# Editing an antibody against a Phaeodactylibacter transposase family protein

The target was a transposase family protein from Phaeodactylibacter, possibly just one domain of it. The binding site spanned helices and adjoining loops, mixing charged, polar and hydrophobic side chains.

Target sequence: MDYRTITSKRQFKDATSYNKADFLKLLKDYEDTYFDKYGKSYEKYIEENVLEIPKLKTLGDALFFVLFKLKNDMIWGSFGLVFNMSESAAHRNFELFLSLLEETLDKKK

Starting antibody Fv: VH: EVKLVESGPELKKPGETVKISCKASGFEFTWYYINWVKQAPGKGLKWMGWIDTDTGKPTYADDFKGRFAFSLETSASTAYLQINNLKNEDTATYFCARTSYPIQPFDYWGQGTTLTVSS VL: DIVMTQAPATLSVTPGDRVSLSCRASQSVDNNLYWYQQKSHESPRLLLKYAKYRASGIPSRFSGSGSGSDFTLTINSVEPEDVGMYYCQNNYKNRITFGGGTKLEIK

Here is the predicted structure of the unmutated complex.
């Protein structure tokens, strides 16, 4: 699922609990938190580490993925299916990117 | 509650084979990578590689491409390290360690398995 | 492979001392730097992640600094239970390497 293709304001809010403008503001903070933590952008890390291209290609994709799981609370198998990954990969990605979101929200206090 | 319990000490002769086990409990086994780390007596830590518990795909550090094999018994939440054609230099403590994602640290470690290889 | 160089090899201290352990990478690893403690006859324990973040349950006397290729673990006031080996570790470009370790001991 690609958050960039969602044009309905209602569908975007139903998927994430955020309108798109607030999502993009949060995304900026999320990207800054990642950079502060890892010393480079997520996209640059992917480019440099010669791994298979991940299903979550940008932090925007990762943030949407986390917010989607939090809003909809699907079982892990179904959640993985929506995002074209195994149940285990969905859990691994969720743990990583939820932790980043928690850190991001703590910094905004 | 997260635990990694390794098999007991091994005493072997050169040329033999050993299989060390790492049994996981307190977490969903297929959601984590299992790493193997060697520590020769009086020496530092040396990463041997990991196995993806979801796919069963091993990745070996360059020095451990050859006589070393990682495997799984997923139904038993157990990872294995096999060392073939044992050499005296294989004498070490072998740790298993868990990571949630490749960029993440090793948050839980097994107690270590001591292997002694001597004539 | 990235070579991780730790200094000093051995550090002898008195309880209460402030000490610093060095870890130098042969090339930049950004913030992908972790610190572990290994007490005698024990498995390693995670101390710090991403150069400066303490792992859960780690006392505040442990702190980390640095980025790129030069990193420091600081113990603000050494306690007797801190005796052991300290290892830095990187995870960069699909390669995990450890430093040679620094032995911390009480005089």
């Amino acid at each position: 699922m690609d958050y960039r293709t969602i044009t309905s304001k209602r569908q975007f809010k139903d998927a994430t609990s955020y309108n798109k403008a607030d999502f993009l503001k949060l995304l900026k903070d999320y990207e800054d938190t990642y950079f502060d933590k890892y010393g480079k952008s997520y996209e640059k890390y992917i480019e440099e580490n010669v791994l298979e291209i991940p299903k979550l290609k940008t932090l925007g994709d990762a943030l949407f993925f986390v917010l989607f799981k939090l809003k909809n609370d699907m079982i892990w198998g179904s959640f993985g299916l929506v995002f074209n990954m195994s149940e285990s990969a969905a859990h691994r990605n969720f743990e990583l990117f939820l932790s980043l979101l928690e850190e991001t929200l703590d910094k905004k206090k | 509650e997260v635990k990694l319990v390794e098999s007991g000490p091994e005493l072997k002769k050169p040329g033999e084979t050993v299989k060390i086990s790492c049994k996981a409990s307190g977490f969903e086994f297929t959601w984590y990578y299992i790493n193997w780390v060697k520590q020769a007596p009086g020496k530092g830590l040396k990463w041997m590689g990991w196995i993806d518990t979801d796919t069963g795909k091993p990745t070996y550090a360059d020095d451990f491409k050859g006589r070393f094999a990682f495997s799984l018994e997923t139904s038993a939440s157990t990872a294995y390290l096999q060392i073939n054609n044992l050499k005296n230099e294989d004498t070490a403590t072998y740790f298993c360690a868990r990571t949630s994602y490749p960029i993440q640290p090793f948050d839980y470690w097994g107690q270590g398995t001591t292997l002694t290889v001597s004539s | 492979d990235i070579v991780m160089t730790q200094a000093p090899a051995t550090l002898s201290v008195t309880p209460g001392d402030r000490v610093s352990l060095s870890c130098r990478a042969s090339q930049s690893v950004d913030n992908n730097l972790y610190w572990y403690q290994q007490k005698s006859h024990e498995s390693p324990r995670l101390l710090l992640k991403y150069a400066k973040y303490r792992a859960s349950g780690i006392p505040s006397r442990f702190s980390g600094s640095g980025s790129g290729s030069d990193f420091t673990l600081t113990i603000n006031s050494v306690e007797p239970e801190d005796v052991g080996m300290y290892y830095c570790q990187n995870n960069y470009k699909n390669r995990i390497t450890f430093g040679g370790g620094t032995k911390l001991e009480i005089k």

H: and L: mark the antibody's heavy and light chains, and residues without a prefix belong to the target. Numbering is sequential along each chain. All structures and binding effects were predicted from computer models, not measured.

## Variant 1

With H:Y32N, H:D52G and L:Y92N, expected binding was much weaker than the starting design's. No reliable pose emerged. H:Y32 had only grazed R92, but H:D52 in CDR-H2 had formed a salt bridge with it, which glycine cannot do. L:Y92 in CDR-L3 had hydrogen-bonded to K40, possibly beyond asparagine's reach.

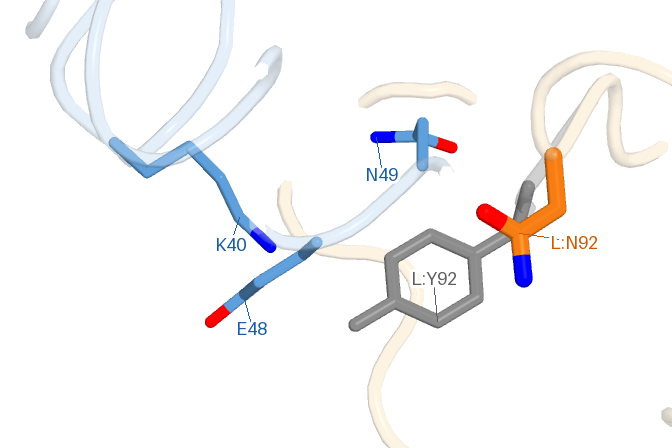
L:Y92N laid onto the earlier pose near K40, E48 and N49, with the old side chain gray, the new one orange and target residues blue. Dashes in these pictures mark polar contacts in a single prediction; the description keeps to bonds found in a majority of the models.

## Variant 2

Swapping in H:Y32E and L:Y50T gave a much weaker predicted binder, with an uncertain pose. L:Y50 in CDR-L2 had rested against K37 and Y38, a surface that threonine may be too small to cover. The heavy-chain edit also replaced a ring with a charge near R92.

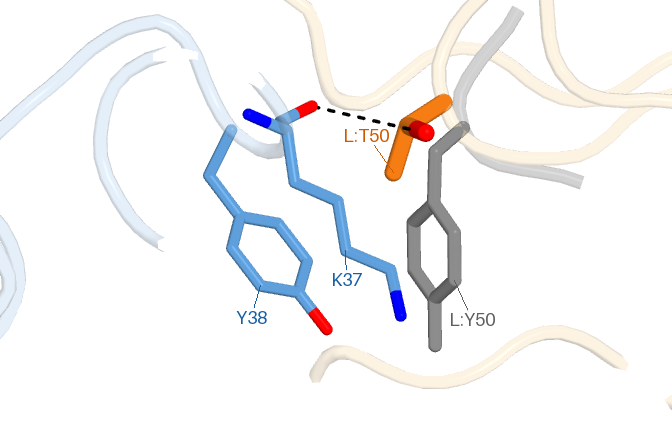
L:Y50T beside K37 and Y38.

## Variant 3

For H:W31V with H:Q104W, the computed change in binding was a large decrease. The model could not place this variant with confidence. H:W31 in CDR-H1 had lain against W76, S88 and H91, and valine offers far less surface. Tryptophan at H:104 added bulk where glutamine had hydrogen-bonded to Y38.

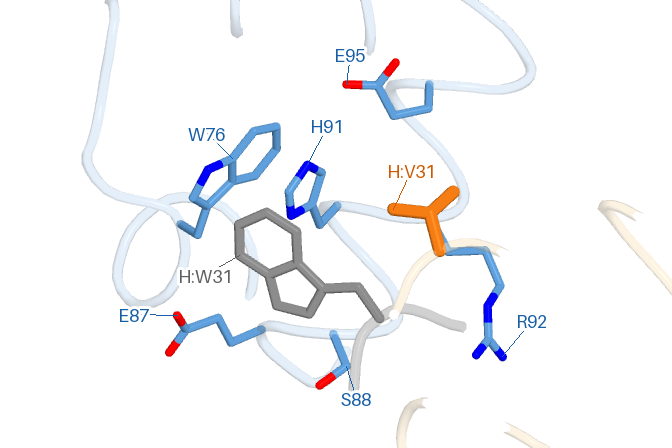
H:W31V near W76, S88, H91 and R92.

## Variant 4

Introducing L:K93R and L:N94F improved predicted binding. In CDR-L3, L:R93 kept its predecessor's backbone hydrogen bond to N49. L:F94 traded a hydrogen bond to the N49 backbone for packing against N49 and L51, while L:Y92 lost its bond to K40. Covering the leucine with a hydrophobic side chain plausibly helped. Both edits were carried forward.

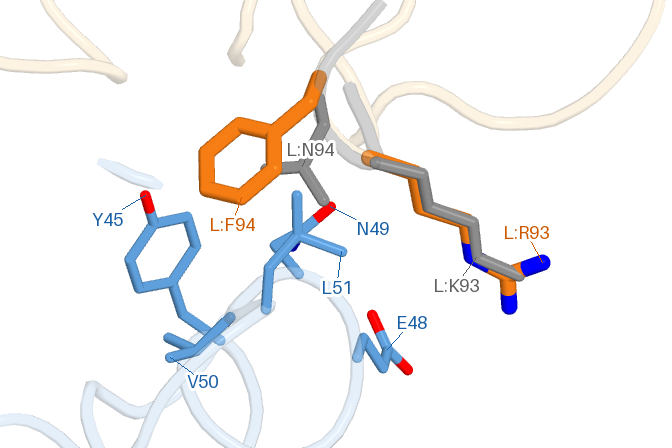
L:N94F and L:K93R near E48, N49, V50 and L51.

## Variant 5

Adding H:W31Y, H:I103E and L:D30Y made modelled binding much tighter. H:Y31 gave up contact with W76, stayed against S88 and H91, and gained a hydrogen bond to E87. In CDR-H3, H:I103 had touched Y38 and Y45; glutamate kept the Y45 contact and formed a salt bridge with K40.

In CDR-L1, L:D30 had paired with K40 but sat near the like-charged E48. Tyrosine instead lay along G39, K40 and K44. Moving K40's acidic partner may thus have relieved repulsion, though no edit was tested alone. All three joined the best design so far.

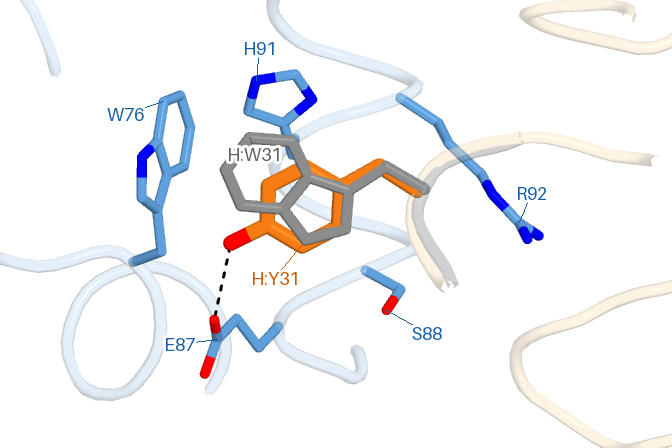
H:W31Y near W76, E87, S88 and H91.

## Variant 6

With H:W50Q, H:D52N and H:S100D, expected binding was weaker than that of the best design so far. H:Q50 hardly reached L51, which tryptophan had covered. Neutral H:N52 hydrogen-bonded to E52 in place of the R92 salt bridge, and H:D100, like serine, only brushed R92. H:T30, H:Y31 and H:Y33 also lost hydrogen bonds to R92, suggesting a loosened grip on this arginine.

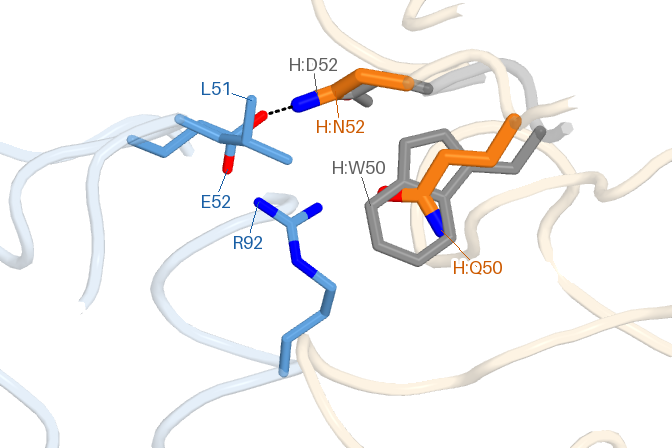
H:D52N and H:W50Q near L51, E52 and R92.

## Variant 7

Swapping in H:D54G and H:E103H left a far weaker predicted binder with no dependable pose. H:D54 had hydrogen-bonded to S86 and touched S88, while H:E103 had paired with K40. Glycine and histidine removed both negative charges, probably costing contacts on opposite sides of the site.

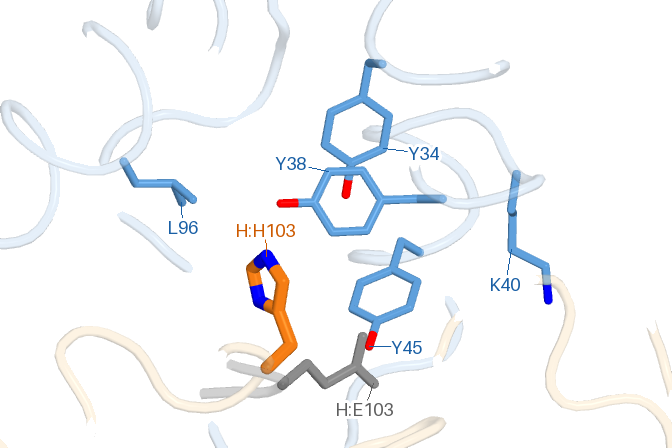
H:E103H near Y38, K40 and Y45.

## Variant 8

For H:T30N with L:R93M, computed binding fell sharply. H:N30 kept threonine's backbone hydrogen bond to R92 but lost the bonds to S88. L:M93 touched Y45, whereas arginine had lain against the oppositely charged E48. The pose shifted, separating H:Y101 from N93, and new CDR-H3 contacts with E95, Y38 and Y45 apparently did not compensate.

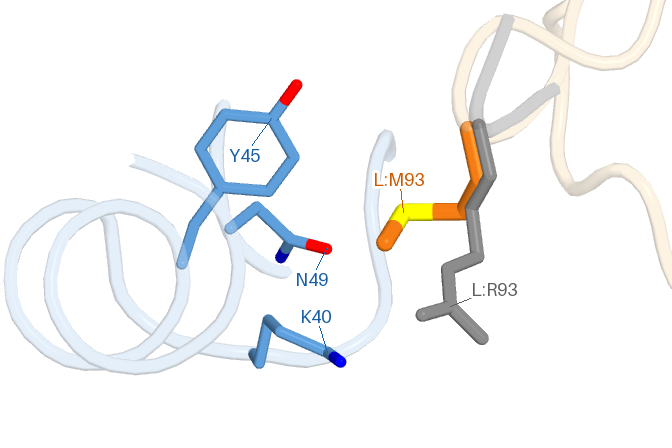
L:R93M near K40, Y45 and N49, with the old binder laid onto the new pose.

## Variant 9

Introducing H:D52R and L:Y92M impaired predicted binding. H:R52 put a positive charge beside R92, replacing attraction with likely repulsion. L:Y92 had been packing against E48 and hydrogen-bonding to it, but methionine scarcely reached it. H:D54 picked up a salt bridge with R92, while H:T30 lost its bonds to S88 and R92.

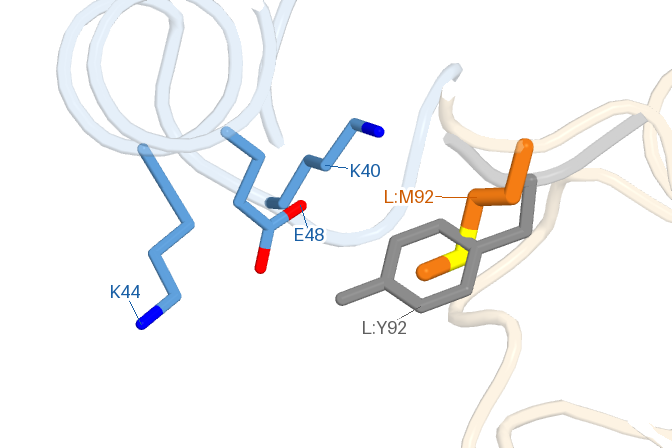
L:Y92M near K40, K44 and E48.

## Variant 10

Adding H:Y31Q, H:Y33D and H:T53Y made expected binding much weaker and left the pose unresolved. All three original residues had hydrogen-bonded to R92, H:Y31 through its backbone. Losing the rings at H:31 and H:33 probably stripped away packing, and tyrosine at H:53 may have crowded the arginine.

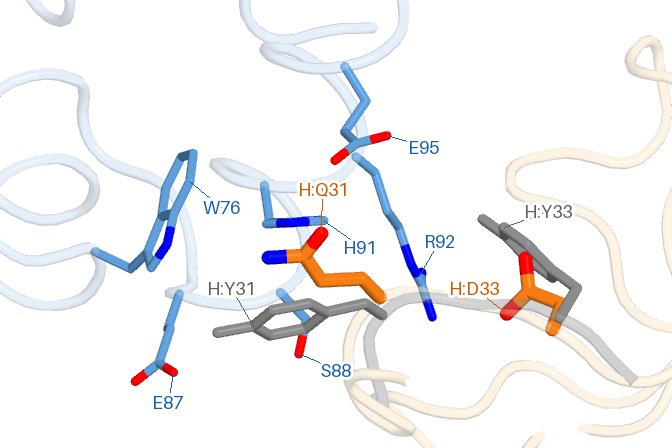
H:Y31Q and H:Y33D laid onto the earlier pose near E87, S88, H91 and R92.

## Variant 11

With H:Y31I, H:Y32F and L:R93W, predicted binding fell below that of the best design so far. H:I31 still touched S88 and H91 but had no hydroxyl for E87. H:F32 remained peripheral, and L:W93 lay against E48 without arginine's complementary charge. These polar losses may explain the drop, along with broken bonds from the H:T30 backbone to S88 and from H:T53 to R92.

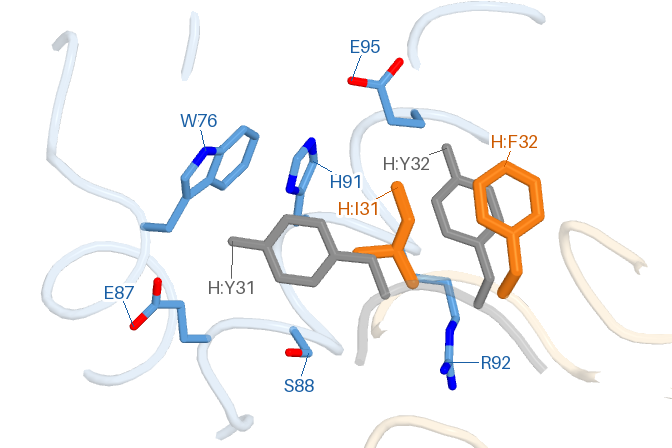
H:Y31I and H:Y32F near E87, S88, H91 and R92.

## Variant 12

Swapping in H:Y32Q, H:P102L and L:Y92H produced a much weaker modelled binder that could not be placed reliably. H:Y32 and H:P102 had made only glancing contacts, so any role they had may have been in shaping their loops. Histidine at L:92 may have been too short to keep tyrosine's bond to E48.

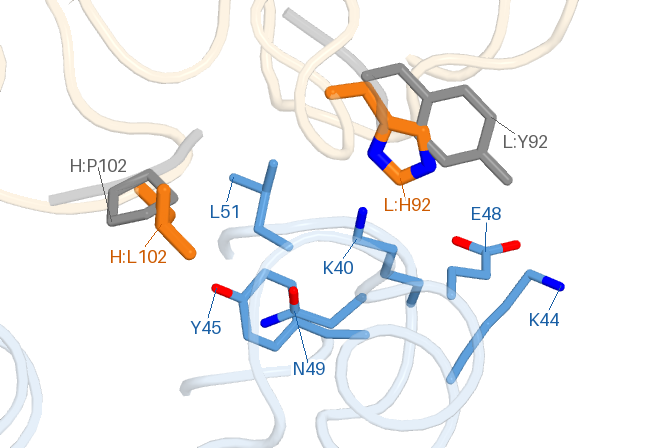
H:P102L and L:Y92H laid onto the earlier pose near Y45, E48 and L51.

## Variant 13

For H:Y32F, H:Y33L and L:Y30S, the predicted change was a steep loss of binding, with no trustworthy pose. H:F32 merely dropped a peripheral hydroxyl. Leucine at H:33 could not repeat tyrosine's side-chain hydrogen bond to R92, and serine at L:30 offered little to cover G39, K40 and K44.

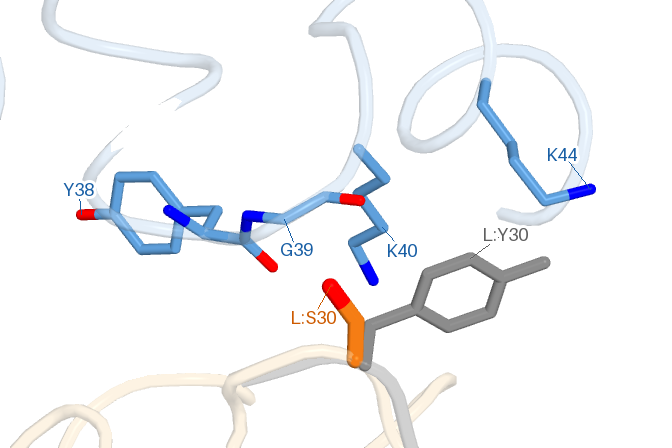
L:Y30S laid onto the earlier pose near G39, K40 and K44.

## Variant 14

Introducing L:Y50W and L:F94V improved computed binding. L:W50 met K37 and Y38 as tyrosine had, but with a broader ring. L:V94 kept phenylalanine's contacts with V50 and L51 while giving up Y45 and N49. H:P102 now settled against L51 and L:R93 hydrogen-bonded to the E48 backbone, although L:N31 lost its bond to the D36 backbone. The smaller valine may have let its neighbors sit closer. Both edits were kept.

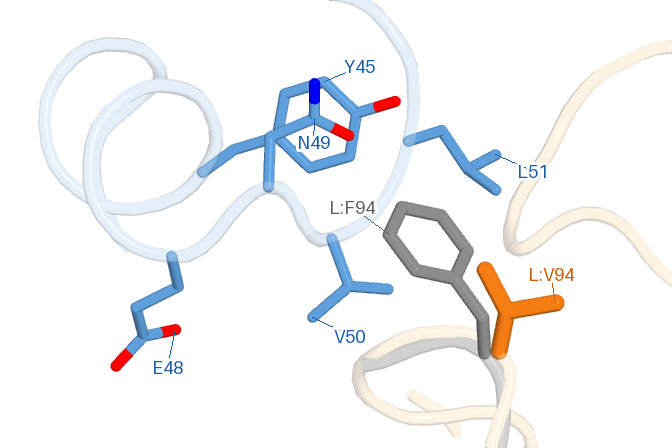
L:F94V near Y45, N49, V50 and L51.

## Variant 15

Adding H:T30D, H:Y31Q and H:D54H made predicted binding far weaker, and no convincing pose was found. The original side chains had hydrogen-bonded to S88, E87 and S86, respectively. The replacements were polar too, which suggests that this patch depends on shape and reach as well as polarity.

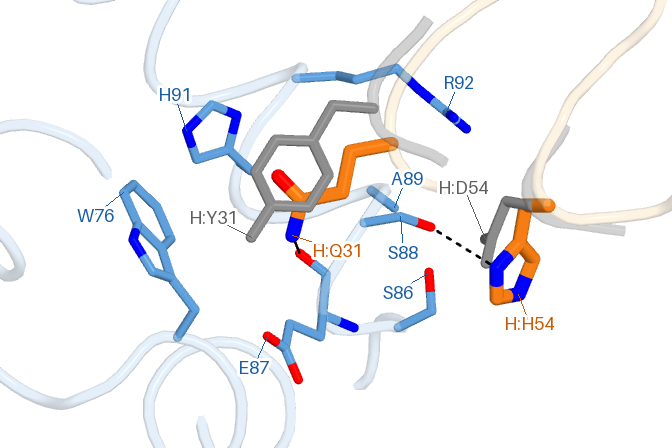
H:Y31Q and H:D54H near S86, E87, S88 and H91.

## Variant 16

With H:S100P and H:Y101M, expected binding was weaker than that of the best design so far. Proline, like serine, only skimmed R92, though it may have constrained CDR-H3. H:M101 kept tyrosine's packing against R92 and L96 but lost both packing and a hydrogen bond at N93, plausibly for want of the ring and its hydroxyl.

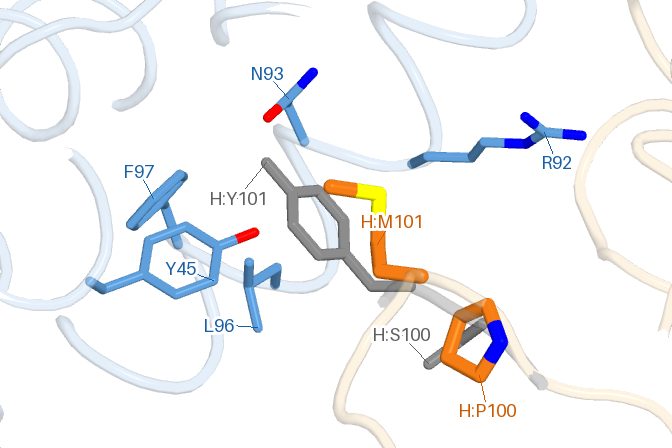
H:Y101M and H:S100P near R92, N93 and L96.

## Variant 17

Swapping in H:Y31E and L:Y92W yielded a much weaker predicted binder whose position was uncertain. Each tyrosine had hydrogen-bonded to a glutamate, H:Y31 to E87 and L:Y92 to E48. The new glutamate risked repelling E87, while tryptophan brought extra bulk and no hydroxyl.

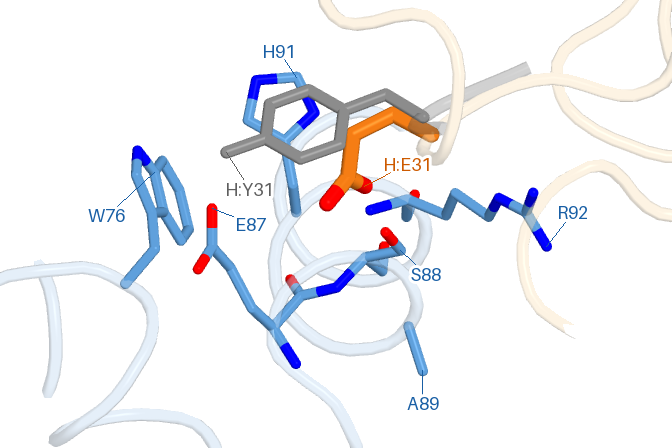
H:Y31E laid onto the earlier pose near E87, S88 and H91.

## Variant 18

For H:P102W with H:Q104Y, computed binding dropped heavily, and the model settled on no credible pose. H:P102 had rested on L51, while H:Q104 only lightly touched Y38 and L96. The large rings may have crowded or reshaped CDR-H3.

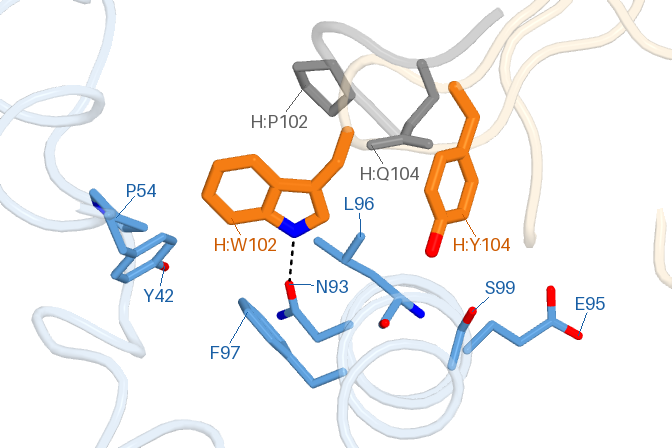
H:P102W and H:Q104Y near N93, E95, L96 and F97.

## What this target wants from a binder

The overall best was variant 14, with a confidently modelled interface and much stronger predicted binding than the start. It carried H:W31Y, H:I103E, L:D30Y, L:Y50W, L:K93R and L:N94V.

Final sequence: VH: EVKLVESGPELKKPGETVKISCKASGFEFTYYYINWVKQAPGKGLKWMGWIDTDTGKPTYADDFKGRFAFSLETSASTAYLQINNLKNEDTATYFCARTSYPEQPFDYWGQGTTLTVSS VL: DIVMTQAPATLSVTPGDRVSLSCRASQSVYNNLYWYQQKSHESPRLLLKWAKYRASGIPSRFSGSGSGSDFTLTINSVEPEDVGMYYCQNNYRVRITFGGGTKLEIK

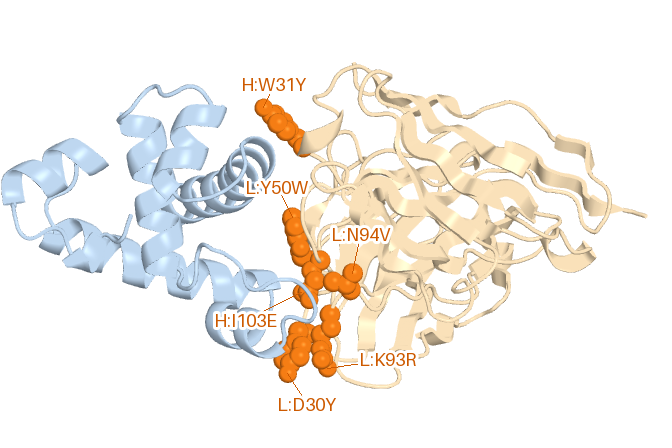
The final complex, with the target pale blue, the binder pale orange and side chains that differ from the start as orange spheres.

Because edits always came in groups, the preferences at single positions are inferences. Around R92, the predictions favored an acid at H:D52, a hydroxyl at H:T53, and rings at H:Y33 and H:Y101, the latter also bonding to N93. The neighboring S86, E87 and S88 suited hydrogen bonds from H:D54, H:Y31 and H:T30.

Across the site, they favored an acid for K40 at H:E103, with L:Y92 and the positive L:R93 beside E48. Aromatic L:Y30 and L:W50 covered the stretch from K37 to K44. Compact, hydrophobic L:V94 met V50 and L51, with H:W50 and H:P102 also against L51.

The predictions argued against removing the charge at H:52, losing the ring at H:31, H:33 or L:50, replacing L:Y92, and adding bulk at H:102 or H:104. Every variant that altered H:Y32 also fared worse, which its slight contact with the target does not explain.